Side-chain substitutions in a nanobody designed against a Microbacterium DUF222 protein

A largely helical surface that mixes aliphatic side chains with threonine, histidine and arginine poses a problem of balance: a binder must cover the nonpolar groups without depriving their polar neighbours of hydrogen-bonding partners. Here that surface belongs to a DUF222 domain-containing protein from Microbacterium, and the binder is a nanobody. All structures and effects come from a model's prediction and rating of the interface, not from measurement.

Target sequence: MTTIDQRCADILAPATELLAATVSAGFNQTGIPSALEAARELRAVLAQGTDGISSDTYLDWHATADDMLESMIRELEQGDPVAARKILTDPRLGLHKLTIACAGMPGW

Starting nanobody: EVQLVESGGGLVQPGGSLRLSCAASGFTISDYSMAWFRQAPGKEREFVAESPSPDSIEYGASVVGRFTMSRDDSKNTVYLQMNSLRAEDTAVYYCAAKEQSSYVPRFQYWGQGTLVTVSS

Here is the predicted structure of the unmutated complex.
Amino acid sequence: MTTIDQRCADILAPATELLAATVSAGFNQTGIPSALEAARELRAVLAQGTDGISSDTYLDWHATADDMLESMIRELEQGDPVAARKILTDPRLGLHKLTIACAGMPGW
Amino acid sequence: EVQLVESGGGLVQPGGSLRLSCAASGFTISDYSMAWFRQAPGKEREFVAESPSPDSIEYGASVVGRFTMSRDDSKNTVYLQMNSLRAEDTAVYYCAAKEQSSYVPRFQYWGQGTLVTVSS
Repeated sequence: MTTIDQRCADILAPATELLAATVSAGFNQTGIPSALEAARELRAVLAQGTDGISSDTYLDWHATADDMLESMIRELEQGDPVAARKILTDPRLGLHKLTIACAGMPGW
Repeated sequence: EVQLVESGGGLVQPGGSLRLSCAASGFTISDYSMAWFRQAPGKEREFVAESPSPDSIEYGASVVGRFTMSRDDSKNTVYLQMNSLRAEDTAVYYCAAKEQSSYVPRFQYWGQGTLVTVSS
């Protein structure tokens, strides 16, 4: 069982690294492997499921988050970190709703 | 020095209306996503409304159709108009700000909150 508090604590580091690594990769493509690693780490957290999580905002984000990450990974593998960043920062599909769901929790 | 100061909370009857304000200082809200959250006793903090940019506003499902958020960038202030209030809207309401260009996925600034009580 995972509470929203526990999920937000677990997801903070991989989400932060993903954003930072994806932006960095847009300036220097040698950063693409780090962005891919961060995306895969975030997918691993999502794969733990949502049992015990009652936050509607989080559940709404989670429902499409894996597809968003898969699209990012495709762009990174094709050498297009600028496109990957646009996916990640899209206000509807990217990390935005995660930021809202975890807002005010420790570290957030 | 950055501050967000909420005001306008109080006691209101079910079906009533209330308007909250959040005055920002130390930064220009036009560069920020501005948001309202609320927290009732014993419950998790809940998203109410967000203006990610000056021309965009999104609402939480529990308040859509009843609450209207607005920004007045010239006064560096955001508002939350709350109509058709219900007992379940009773909470401390918080204003929050997140820089639009931030590389960290969190709201950086929070107000102290203003209490709204809807008494049945």

Numbering is sequential along each chain and follows no antibody scheme. In the starting model, Pro105 of the binder's CDR3 loop rests against target Thr16, Leu19 and Trp108, and Phe107 against target Thr99, Ile100 and Ala103. Glu50 of CDR2 hydrogen-bonds to target His96, while framework Phe37, Phe47 and Trp110 together cover target Ile100, Ala103 and Gly104. Every substitution is in the binder, and each mutant is made from and compared with the incumbent, the best design so far.

Adding Pro52→Ala in CDR2 and Val104→Tyr in CDR3 should make binding far weaker. The original residues only graze the target, Pro52 at His96 and Val104 at Thr16 and Leu19, yet the mutant cannot be placed reliably. A loosened CDR2 or the bulk of tyrosine could be responsible, but the effects cannot be separated. The starting design stays.

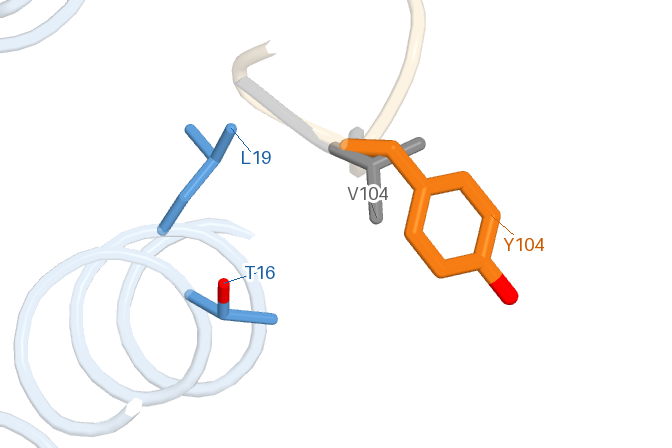
Val104→Tyr is shown near target Thr16 and Leu19, with the old side chain gray, the new one orange and target residues blue. The close-ups each come from a single predicted structure, whose polar contacts are dashed; the text counts only contacts that most of the models share.

Given Ser102→Pro in CDR3, the mutant is expected to roughly equal the incumbent in binding. Serine brushes target Leu19, whereas proline lies against target Thr89. Binder Tyr103 gains contact with target Arg85 and Thr89, but binder Pro105 leaves target Thr16 and Trp108. The gains and losses may cancel, and the substitution is not kept.

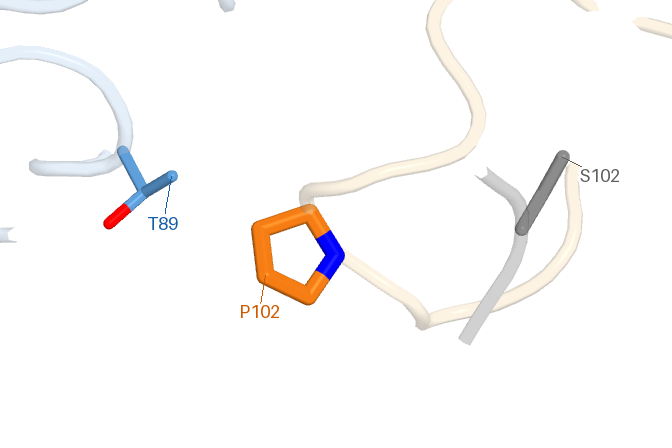
Ser102→Pro is shown beside target Thr89, with the old binder laid onto the new pose.

Predicted affinity following Tyr103→Trp and Arg106→Pro, both in CDR3, decreases sharply. Tyr103 had met target Val23 and Arg106 target Trp108, but the mutant yields no trustworthy complex. The larger ring may fit poorly, or a proline directly after binder Pro105 may distort the loop. Both substitutions are discarded.

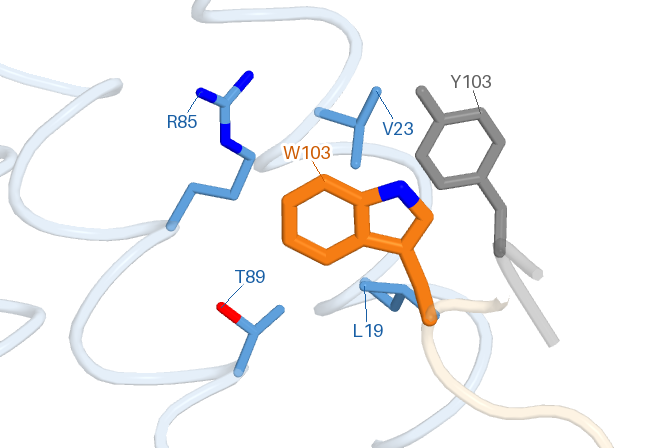
Tyr103→Trp is shown with target Leu19, Val23, Arg85 and Thr89.

For Arg106→Thr alone, the computed consequence is a gain in complex formation. Threonine lies against target Trp108 just as arginine did, so the contacts do not explain the difference. A short, neutral, β-branched side chain may keep that contact at a lower cost in flexibility and desolvation. This mutant becomes the incumbent.

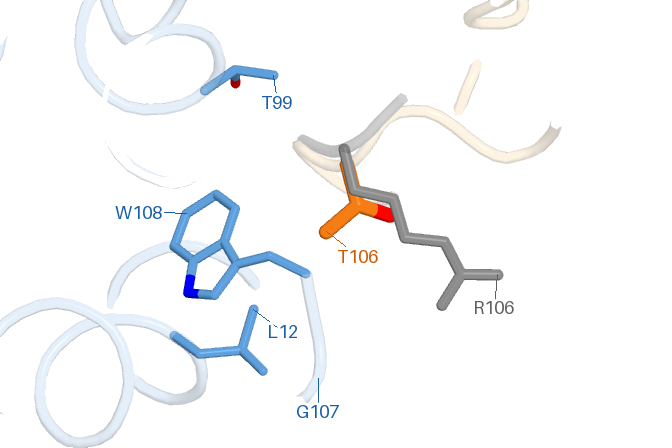
Arg106→Thr is shown with target Leu12, Thr99, Gly107 and Trp108.

Per the model, Ser102→Asp probably leaves recognition of the target about as it was. In place of serine's light touch on target Leu19, aspartate contacts target Thr89 and forms a salt bridge with target Arg85. Stripping water from the charges may cost as much as pairing them returns. The incumbent is retained.

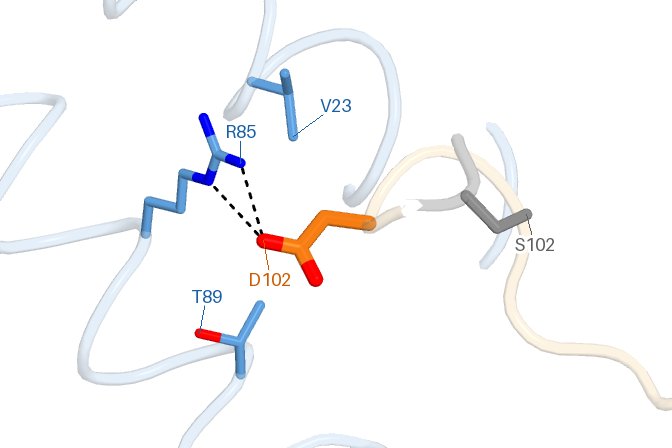
Ser102→Asp is shown with target Val23, Arg85 and Thr89.

Introducing Pro105→Glu and Thr106→Leu should weaken binding greatly. Pro105 had nestled among target Thr16, Leu19 and Trp108, its backbone hydrogen-bonded to target Thr99, with Thr106 also on target Trp108. The model finds no dependable arrangement for the mutant. Replacing a rigid nonpolar ring with a charge is a plausible cause, although leucine may contribute, and neither is kept.

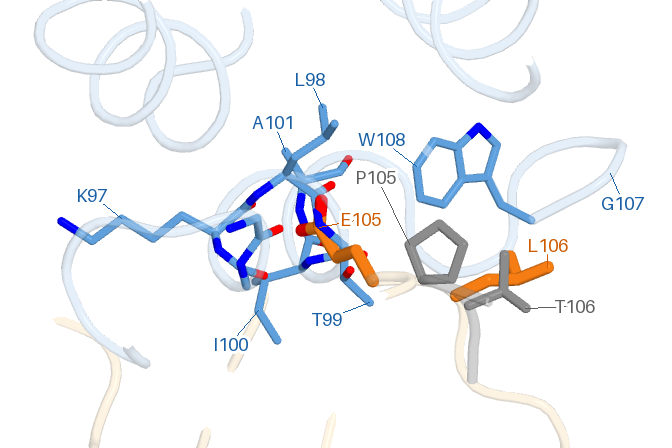
Pro105→Glu and Thr106→Leu are laid onto the earlier pose, near target Leu95 through Ala101, Gly107 and Trp108.

With Phe107→Ser in CDR3, binding is expected to fall far short of the incumbent's. The phenyl ring had covered target Thr99, Ile100 and Ala103, and without it the binder's placement becomes uncertain. Small, polar serine presumably cannot bury this mostly nonpolar patch. Phenylalanine stays.

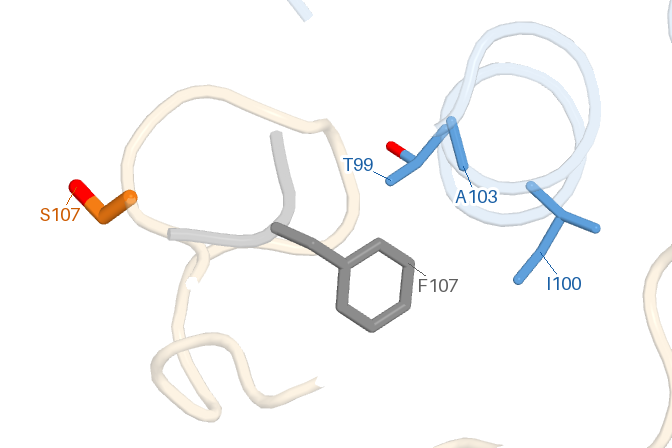
Phe107→Ser is laid onto the earlier pose, beside target Thr99, Ile100 and Ala103.

Modelled affinity after Tyr103→Ile is approximately maintained. In the incumbent, tyrosine contacts target Ala20 and Val23. Isoleucine keeps only Val23, and binder Trp110 loses contact with target Gly104. An aromatic ring thus seems dispensable at this position, but the incumbent is unchanged.

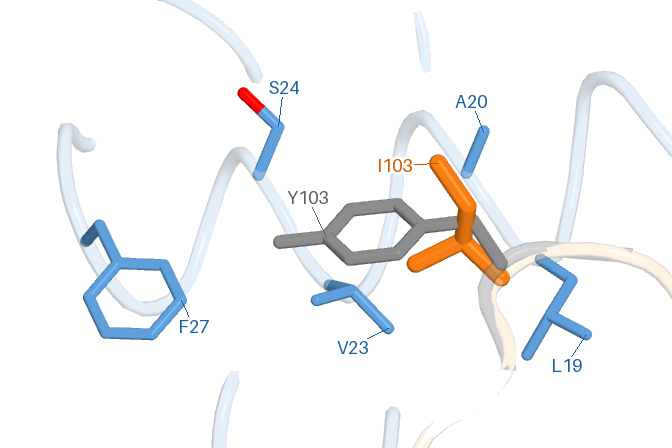
Tyr103→Ile is shown with target Leu19, Ala20, Val23, Ser24 and Phe27.

Tyr103→Met with Phe107→Tyr makes little difference to predicted complex formation. Methionine preserves the contacts with target Ala20 and Val23, while Tyr107 holds target Thr99 and Ala103 but loses Ile100. Keeping a six-membered aromatic ring there may be sufficient, at least in this combination. The pair is not carried forward.

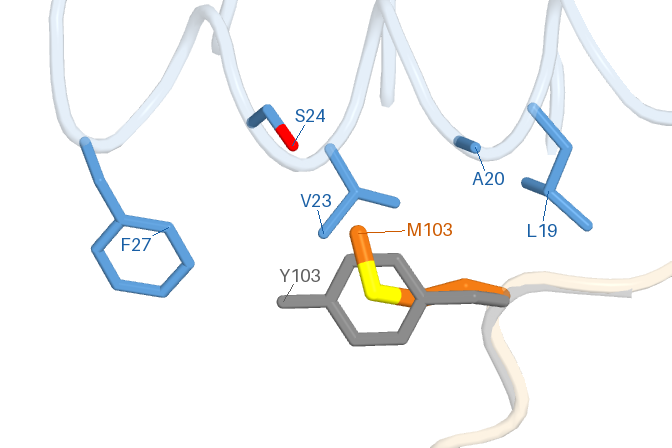
Tyr103→Met is shown with target Leu19, Ala20, Val23, Ser24 and Phe27.

According to the model, Lys98→Ile in CDR3 probably enhances recognition by a large margin. Lysine had pressed against target Thr99, which isoleucine scarcely reaches, so added contact is not the explanation. Removing a charge beside a nonpolar patch may lower the desolvation cost, or isoleucine may better support the loop. The new incumbent carries Ile98 and Thr106.

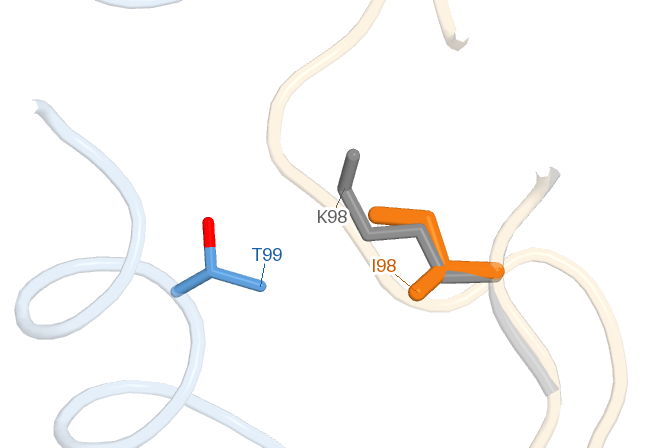
Lys98→Ile is shown beside target Thr99.

Adding Glu50→Trp and Ser102→Leu should make binding much weaker. Tryptophan spreads over target His96, Thr99 and Ile100 but forfeits glutamate's hydrogen bond to His96, which bonds to binder Glu58 instead. Leu102 makes no lasting contact, where serine had skimmed target Leu19. Binder Pro105 also loses target Leu19, and binder Phe107 loses target Ile100, suggesting that added bulk unsettles the existing fit. The pair is rejected.

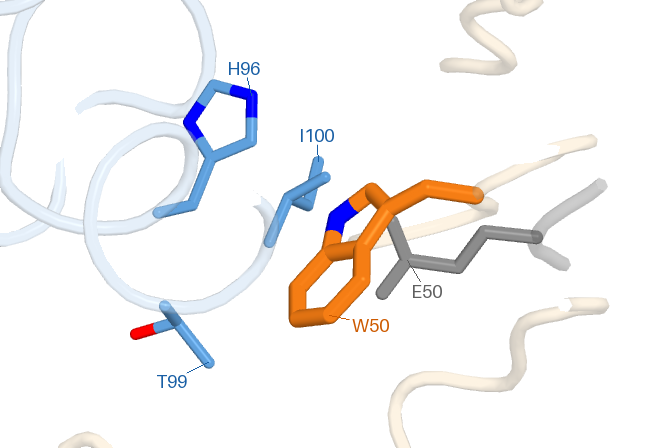
Glu50→Trp is shown with target His96, Thr99 and Ile100.

Given Glu99→Pro and Ser102→Pro in CDR3, the mutant is expected to surpass the incumbent in binding. The contacts offer no reason: binder position 99 has no stable target partner before or after, and position 102 still only grazes target Leu19. The prolines may stiffen the loop in its bound shape, or losing the charge may help. Ser102→Pro alone was neutral, but in an earlier background, so the credit remains unassigned. Both join the incumbent.

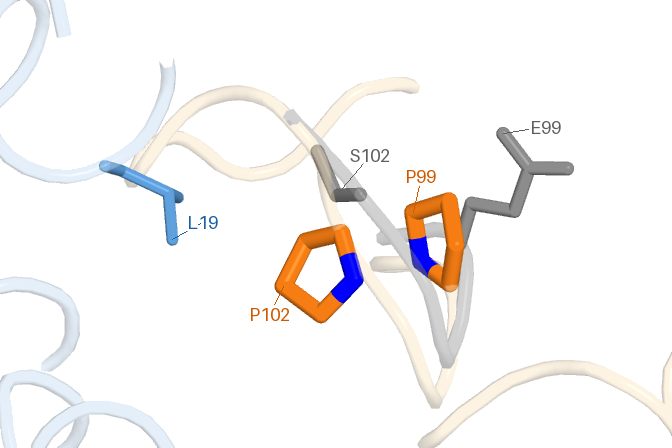
Ser102→Pro and Glu99→Pro are shown with target Leu19.

Computed affinity following Glu50→Thr and Val104→Ile drops steeply. Threonine touches target His96 without hydrogen-bonding to it, and isoleucine loses valine's marginal contact with target Thr16 and Leu19. The binder shifts, so that its Ser33 hydrogen-bonds to target His96, its Pro52 meets target Pro91 and its Glu58 forms a salt bridge with target Lys97. Meanwhile binder Arg45, Tyr103 and Pro105 part from target Gly104, Val23 and Ala15, respectively. The new contacts apparently fail to compensate, and the incumbent stands.

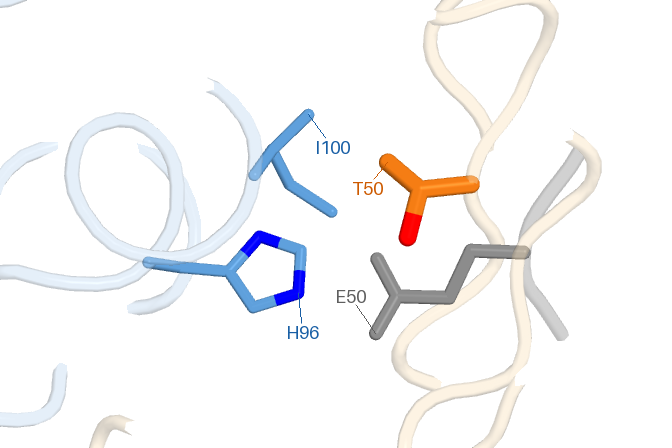
Glu50→Thr is shown with target His96 and Ile100.

For Ser101→Glu and Tyr103→Thr in CDR3, the predicted result is essentially unchanged complex formation. Serine's faint contact with target Arg85 becomes a hydrogen bond involving the backbone, and threonine takes over from tyrosine against target Val23. Again a polar link to that arginine brings no evident benefit, and the pair is left behind.

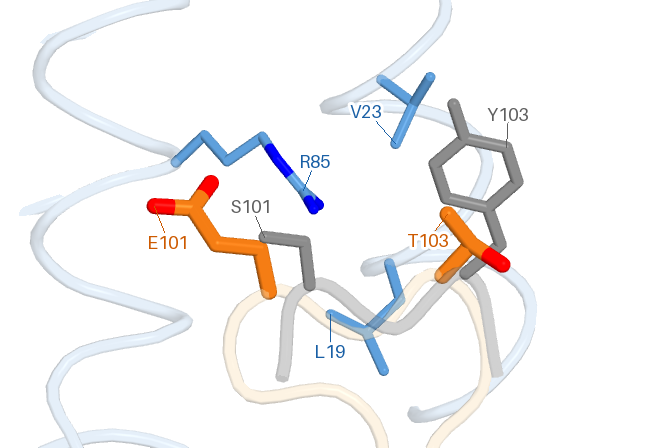
Tyr103→Thr and Ser101→Glu are shown with target Leu19, Val23 and Arg85.

Per the model, Phe107→Trp probably impairs recognition severely. The indole still covers target Ile100 and Ala103, and it hydrogen-bonds to the backbone of target Thr99, but the backbone bond from binder Pro105 to that threonine disappears. Binder Glu44 and Trp110 gain contacts with target Ile4 and Gly104, respectively. The larger ring may pry the loop from its seat, and phenylalanine is retained.

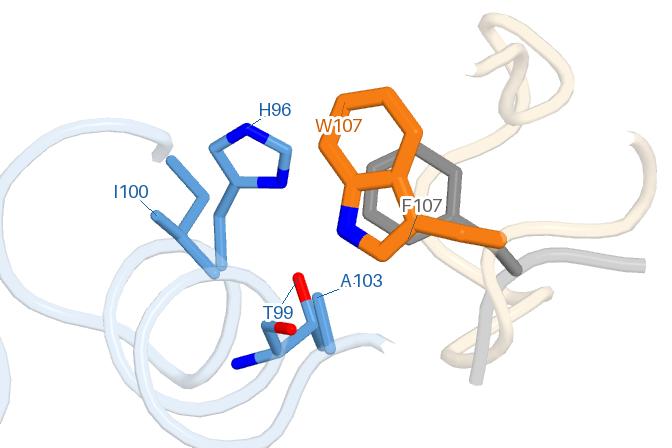
Phe107→Trp is shown with target His96, Thr99, Ile100 and Ala103.

Introducing Pro105→Ser and Thr106→Val should make binding far weaker. In the incumbent, Pro105 contacts target Ala15, Thr16, Leu19 and Trp108 and bonds to target Thr99, while Thr106 adjoins target Trp108. The mutant has no convincing bound structure. Since valine resembles threonine in shape, loss of proline is the likelier cause, though it is not isolated. Neither substitution is kept.

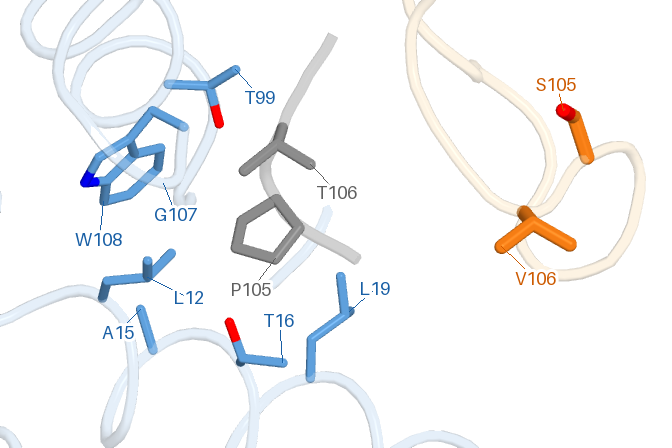
Pro105→Ser and Thr106→Val are laid onto the earlier pose, near target Leu12, Ala15, Thr16, Leu19, Thr99 and Trp108.

The best design overall carries Lys98→Ile, Glu99→Pro, Ser102→Pro and Arg106→Thr. It is predicted to bind far better than the starting nanobody, and its interface is modelled with confidence, although binder Glu44 lies near the like charge of target Asp5.

Final nanobody: EVQLVESGGGLVQPGGSLRLSCAASGFTISDYSMAWFRQAPGKEREFVAESPSPDSIEYGASVVGRFTMSRDDSKNTVYLQMNSLRAEDTAVYYCAAIPQSPYVPTFQYWGQGTLVTVSS

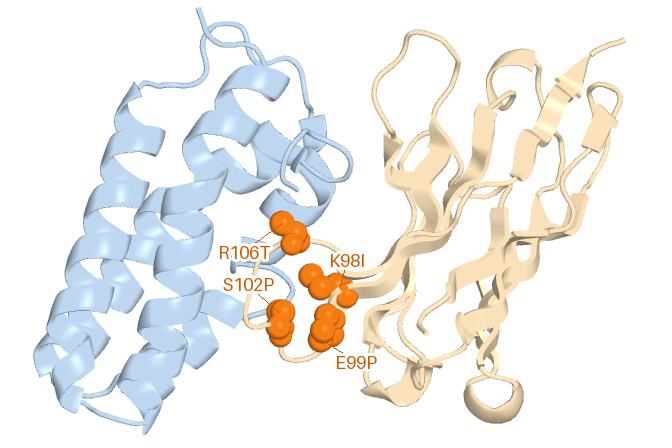
The whole final complex is shown with the target pale blue, the binder pale orange and the side chains that differ from the start as orange spheres.

The predictions favor a binder that covers this target's nonpolar surface with closely sized side chains. Binder position 105 is best left as proline against target Ala15, Thr16, Leu19 and Trp108, with its backbone bonded to target Thr99, although it was only ever replaced together with its neighbour. Position 107 calls for a six-membered aromatic ring over target Thr99, Ile100 and Ala103, where framework Phe37, Phe47 and Trp110 complete the cover. Glutamate at position 50 supplies a hydrogen bond to target His96, and both double mutants lacking it fare far worse.

Around these anchors, the predictions favor neutral, conformationally restricted CDR3 residues: isoleucine at 98, threonine at 106, and prolines together at 99 and 102. Binder position 103 can meet target Val23 with tyrosine or isoleucine and, in the pairs tried, methionine or threonine, while new polar links to target Arg85 earn little. The changes to avoid are a much smaller or larger residue at 107 and, on the less direct evidence of paired substitutions, loss of Pro105 or Glu50 and the combinations Ala52 with Tyr104 and Trp103 with Pro106.